The target was a VapC9 PIN-like domain-containing protein from Archaea: MAKVLVDTCGWIAIIEAGLNIDHSMADIVGDFEPVLLQKVLKELERIQSNSTTPLLLELLVSRSEIIDGPEEANHPDDQLVIVASTEKWPVLTVDRLLKQRLIEMNCAYIEVMGGQNLRLVTL

The starting design was a helical minibinder of 88 residues: SRTLNLIKRSIGTIIEIASKLKKGIKVSKSLIRKGQSLVREMKREIRRLKRIVRRKSGKARREAQRLIRQLKLVIHFANIFLARALAQ

A model of the two together, with the target as the first chain:
């Protein structure tokens, strides 16, 4: 079973696009488990509490494995890069700077294309 | 709005089911039936919103389309956890 790290903006992009994460992922990684770092989860909780638009975060949490990131890194992006490079898990993200860091570290990412599809980007 | 209220109520029931499954606690038949009833209610709401999509334009149409997509995603997750609960 493939594992995919979910970045904050990646989940928001899924929700805004109206995509079904399981159906969209099937064509690129097959059967998979979404993984949430605690720092990403806390960031999503803060965003949902400040927004009138539902992010369906509770459903993502129920579907996901939740793990702690490396303690030596404080920022969620830093933790995502470390875990992605260590575990060889792709990262679902639309953040241009994070994508650049992942490619530099020879890590795959999954992006939302035009609000309609997912694309796996690897070297 | 009525659609957002339905979504919130449905999420509450779905996460209760999902939590019990993660803990290895048997999901009661009444809770399963409640989840199934909410899925039916959300499907009815989608049909209502589809009529708005056919009749309206502009912001009203776009909002209805957005809500339909959200309802479909909530139904997807509901079906996952209901199927697991029925198989317990």

The site joined two stretches of the target. One ran from W11 to D22 and included the polar N20 and acidic D22. The other ran from P54 to S64, with the hydrophobic L56 and L59 alongside E58, S62 and R63. The binder met this surface with its first and third helices. All structures and outcomes described here were computed, and none was measured in an experiment. Each trial was made from, and compared with, the best design so far, called the incumbent.

## Trial 1: L38F

Binder L38, in helix 2, had no lasting contact with the target. With L38F, the design ranked far higher and became the incumbent. The phenylalanine had no lasting target contact either, although binder F77 now met target W11 and binder I11 lost target E58. These contacts did not readily explain so large a gain. The bigger side chain may have improved the packing of the binder's own helices.

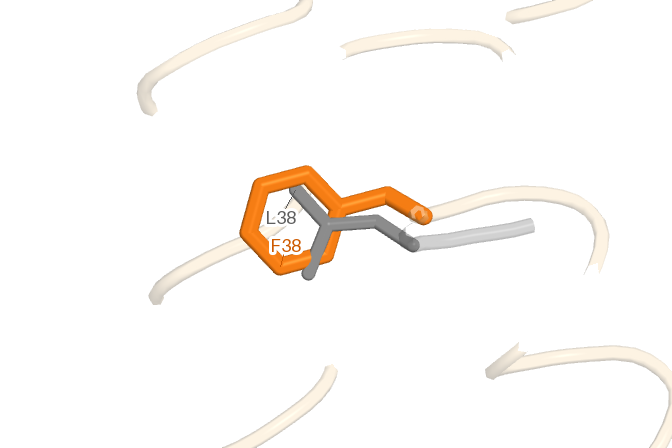
Binder L38F, with no target residue near enough to draw; close-ups show the old side chain in gray, the new in orange and target residues in blue. Dashes in these pictures mark polar contacts in a single prediction; some don't hold up in repeat predictions, and the text doesn't count them.

## Trial 2: I15V

I15V removed a methyl group from a binder residue in helix 1 that lay against target E58. The substitution was predicted to be beneficial and was carried forward. Valine still touched E58, so the contacts left the gain unexplained, beyond suggesting that the smaller side chain was enough here.

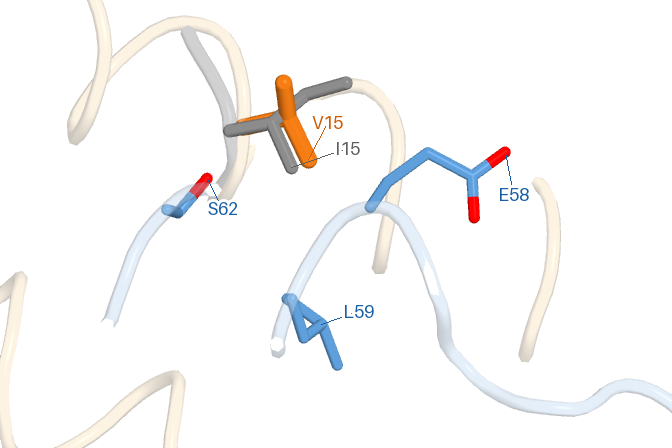
Binder I15V beside target E58, L59 and S62.

## Trial 3: I11V

One turn earlier in helix 1, I11V shortened a side chain that touched target E58 and L59. The prediction was essentially unchanged, and the incumbent kept isoleucine. Valine held on to L59 but not E58, which suggested that the E58 contact from this position mattered little.

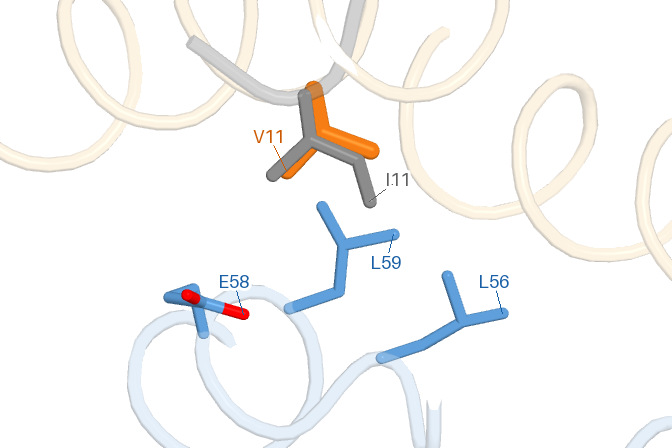
Binder I11V with target L56, E58 and L59.

## Trial 4: H76R

Binder H76, in helix 3, rested against target N20 and D22 and hydrogen-bonded to both. H76R came out far behind in the prediction. The variant could not be placed reliably on the target, so its contacts were unknown. Arginine can pair with aspartate, but it was perhaps too long and flexible to replace the compact ring here.

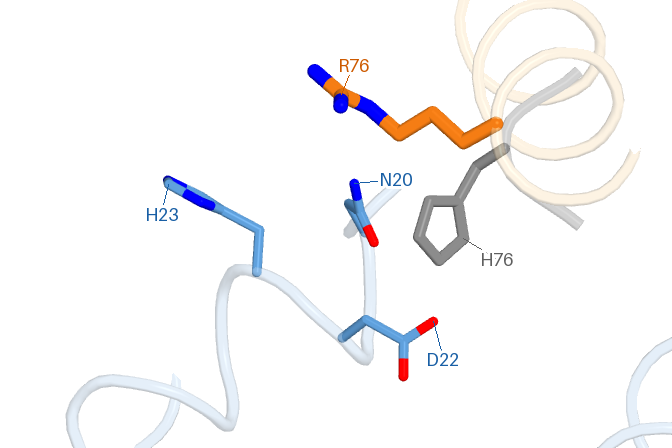
Binder H76R near target N20, D22 and H23.

## Trial 5: H76N

H76N put a small amide in place of the same histidine between target N20 and D22. The variant was expected to be a much weaker binder. Asparagine kept the packing and hydrogen bond with N20 but lost D22. Elsewhere, binder R69 gained a hydrogen bond to the backbone of target E16, and binder Q70 lost target P54. Engaging N20 without D22 was apparently insufficient.

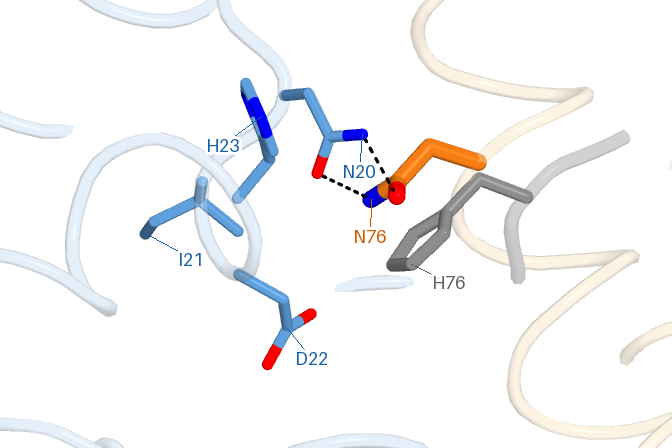
Binder H76N with target N20, I21, D22 and H23.

## Trial 6: K22I and F77V

Binder K22, in helix 1, hydrogen-bonded to the backbone of target V61 and S64 and leaned on S62. Binder F77, in helix 3, nestled against target W11, L59 and R63. Together, K22I and F77V ranked far lower, and no dependable model of the complex emerged. Isoleucine cannot donate side-chain hydrogen bonds and valine fills much less space than phenylalanine, so either substitution, or both, could have been responsible.

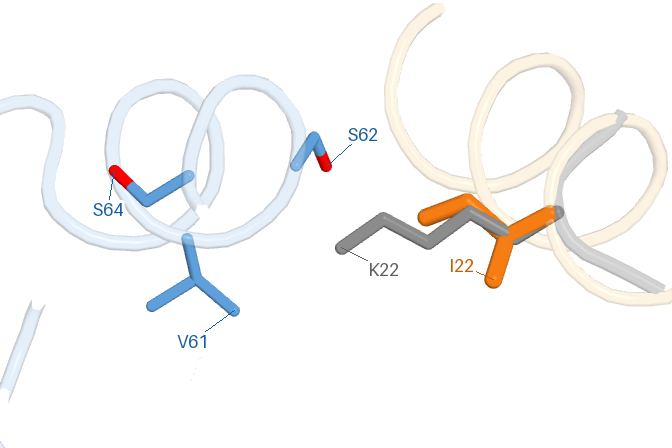
Binder K22I near target V61, S62 and S64, with the variant laid onto the earlier design's pose.

## Trial 7: I80Q

Binder I80, in helix 3, only grazed target D22 and R63. The polar substitution I80Q was predicted to be deleterious. Glutamine did form hydrogen bonds to both residues, but such bonds compete with water and may not have repaid the loss of a hydrophobic side chain. New hydrogen bonds were no guarantee of a higher rank.

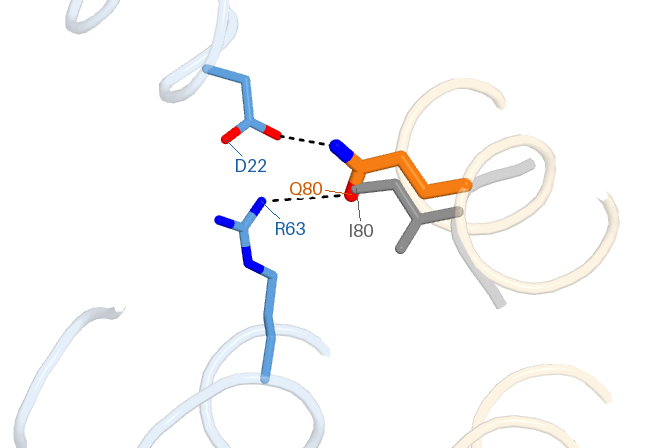
Binder I80Q facing target D22 and R63.

## Trial 8: K22S

K22S shortened the binder lysine that reached target S62 and the backbone of V61 and S64. This design fell far behind the incumbent in the prediction. Serine made no persistent target contact. Lysine's length and amino group probably let it reach backbone carbonyls exposed at the end of the target helix, which neither serine nor the earlier isoleucine could do.

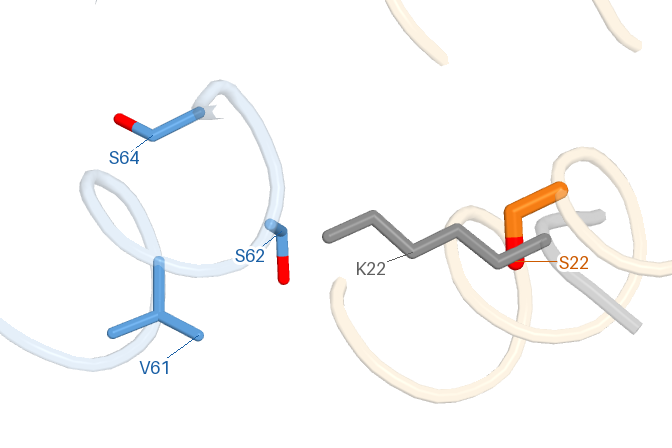
Binder K22S with target V61, S62 and S64.

## Trial 9: I80E

I80E placed a negative charge where the binder's isoleucine had brushed target D22 and R63. It ranked far lower. Glutamate settled on neither residue, and binder K22 lost its packing against target S62. Repulsion from D22 may have added to the cost of losing a hydrophobic side chain, which would fit a larger drop than glutamine produced.

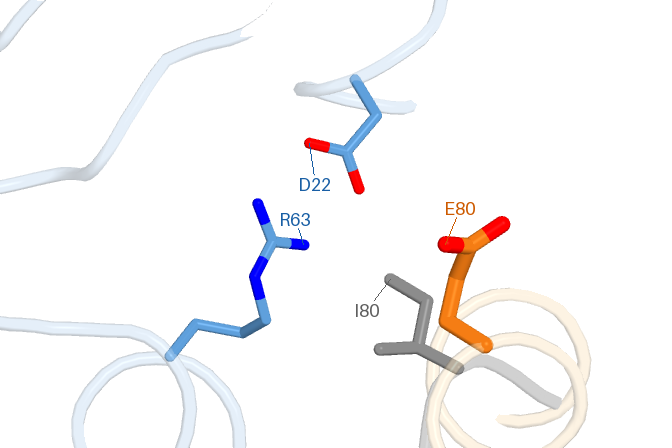
Binder I80E near target D22 and R63.

## Trial 10: F77Y

F77Y added a hydroxyl to the binder ring that lay among target W11, L59 and R63. The result was a much weaker predicted binder. Tyrosine retained L59 and R63 but lost W11. Binder I14 also lost target L59, while binder H76 picked up target H23. The hydroxyl probably fitted poorly in this largely nonpolar spot and shifted the surrounding interface.

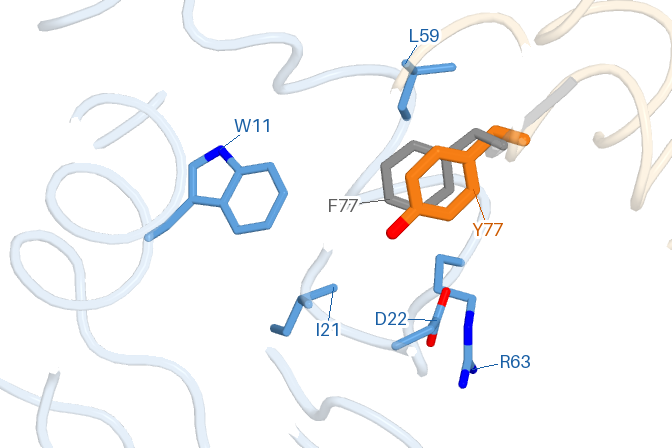
Binder F77Y among target W11, I21, D22, L59 and R63.

## Trial 11: F77L and F81V

F77L and F81V replaced neighbouring rings on binder helix 3. F77 had touched target W11, L59 and R63, and F81 had covered target S62 and R63. The pair was predicted to be strongly deleterious, and the binder's placement became uncertain. Loss of broad aromatic packing was a plausible cause, though the share of each substitution was unknown.

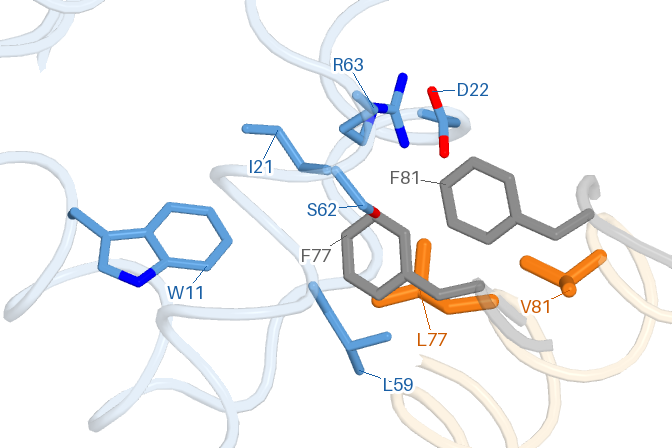
Binder F77L and F81V with target W11, I21, D22, L59, S62 and R63.

## Trial 12: R48K and H76D

R48K altered a binder residue in helix 2 with no regular target contact, while H76D replaced the histidine bonded to target N20 and D22. The variant ranked far below the incumbent and gave no trustworthy binding geometry. An aspartate facing D22 would be expected to repel it, making H76D the likelier cause, but neither substitution was tested alone.

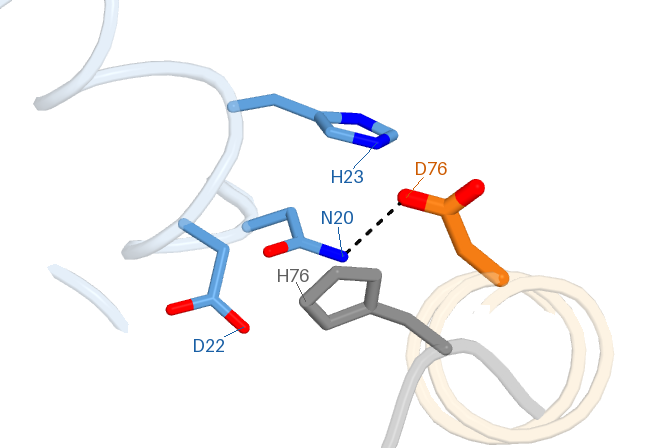
Binder H76D near target N20, D22 and H23.

## Trial 13: L73I and I80F

Both L73I and I80F lay in binder helix 3, where L73 touched target N20 and L56, and I80 skimmed target D22 and R63. The pair came out ahead in the prediction, and both entered the incumbent.

I73 kept target L56 and exchanged N20 for target I15 and G18. F80 lay against D22 and R63, and binder R69 gained a hydrogen bond to the backbone of target E16. Closer packing at either position could have explained the gain. Binder R84 also no longer sat near the like-charged target R63, but that had happened in the lower-ranked I80Q, I80E and F77Y variants too.

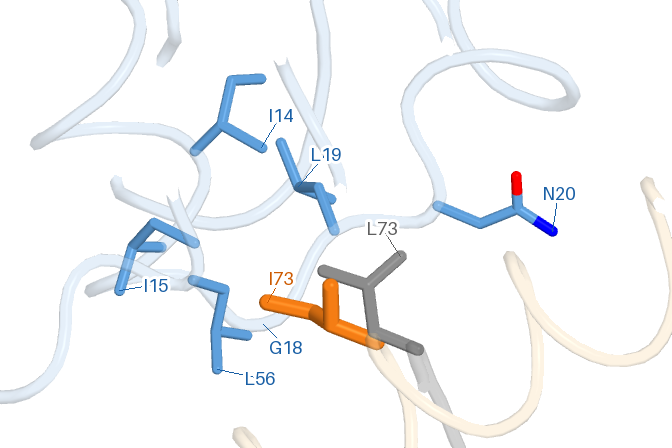
Binder L73I with target I14, I15, G18, L19, N20 and L56.

## Trial 14: F80W

F80W enlarged the binder ring that now covered target D22 and R63. It was predicted to be neutral, so phenylalanine stayed. Tryptophan preserved that packing and added a hydrogen bond to D22. As with glutamine, hydrogen bonding from this position seemed to offer little, and the flat surface common to both rings probably mattered more.

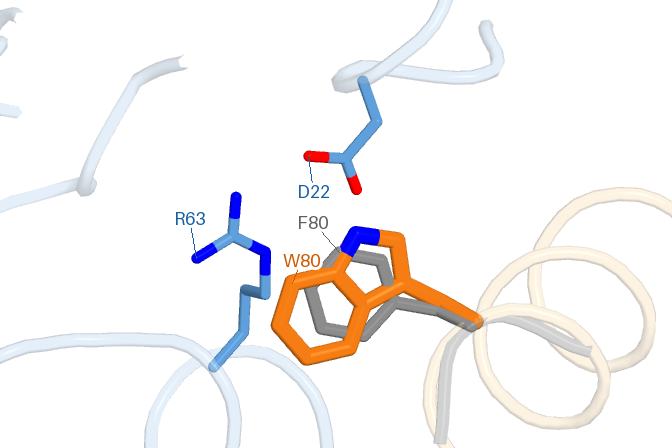
Binder F80W beside target D22 and R63.

## Trial 15: H76L

H76L put a nonpolar side chain of similar size in place of the histidine bonded to target N20 and D22. The design ranked lower. Leucine touched both residues but could bond to neither. Binder K22 lost its hydrogen bonds to target V61 and S64, and binder F80 lost D22, although binder F77 gained target I21. Packing alone apparently could not replace histidine's combination of shape and polarity.

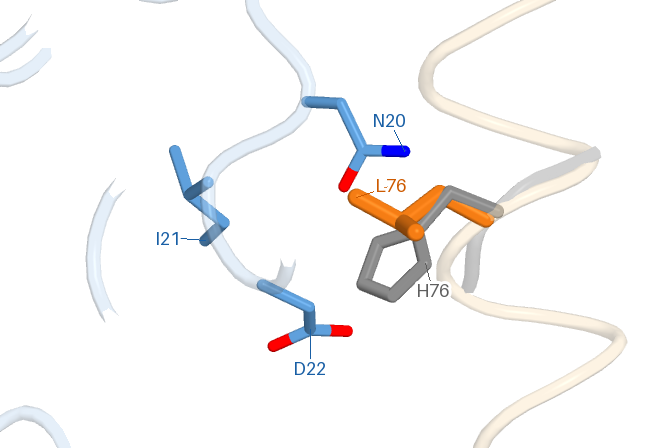
Binder H76L with target N20, I21 and D22.

## Trial 16: H76N and F80R

H76N and F80R changed the binder histidine that engaged target N20 and D22, along with the ring that covered target D22 and R63. This variant was expected to be a weaker binder than the incumbent. N76 merely touched N20. R80 lay against D22 and R63 and formed a salt bridge with D22, but brought its positive charge close to that of R63. The salt bridge may have been outweighed by this repulsion, by the lost histidine hydrogen bonds, or by both.

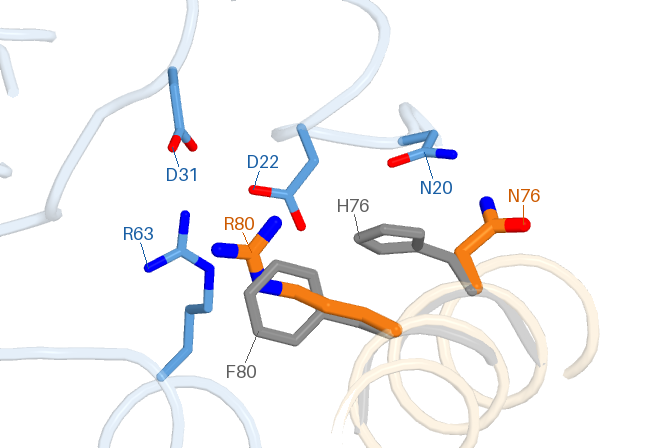
Binder F80R and H76N with target N20, D22, D31 and R63.

## The final design

The best design carried I15V, L38F, L73I and I80F, and ranked far higher than the start, with a confidently predicted interface: SRTLNLIKRSIGTIVEIASKLKKGIKVSKSLIRKGQSFVREMKREIRRLKRIVRRKSGKARREAQRLIRQLKIVIHFANFFLARALAQ

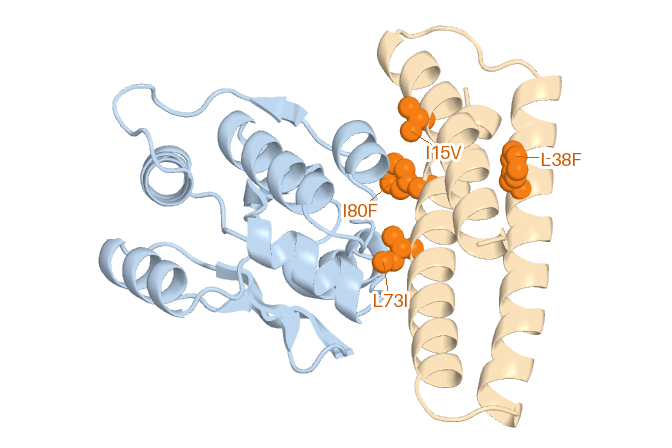
The whole final complex, with the target in pale blue, the binder in pale orange and the side chains that differ from the start as orange spheres.

## What this target wanted from a binder

The predictions favored an interface centred on binder helix 3. Histidine at 76, bonded to target N20 and D22, outranked every replacement tried. Phenylalanine at 77 suited the patch formed by target W11, L59 and R63, with binder F81 alongside. Position 80 did about equally well with phenylalanine or tryptophan over target D22 and R63, although the benefit of a ring there was never separated from that of isoleucine at 73.

On binder helix 1, the predictions favored lysine at 22 to reach the target backbone around V61 to S64. Modest hydrophobic side chains at 11, 14 and 15 covered target E58 and L59, with valine preferred to isoleucine at 15. Away from the interface, phenylalanine at binder position 38 was strongly favored, possibly because it supported the fold.

The changes to avoid in the binder, by these predictions, were shortening K22 to serine, replacing H76, adding a hydroxyl to F77, shrinking F77 and F81 together, and placing glutamine or especially glutamate at 80. Variants that gained a hydrogen bond or salt bridge while giving up a well-fitted side chain ranked lower.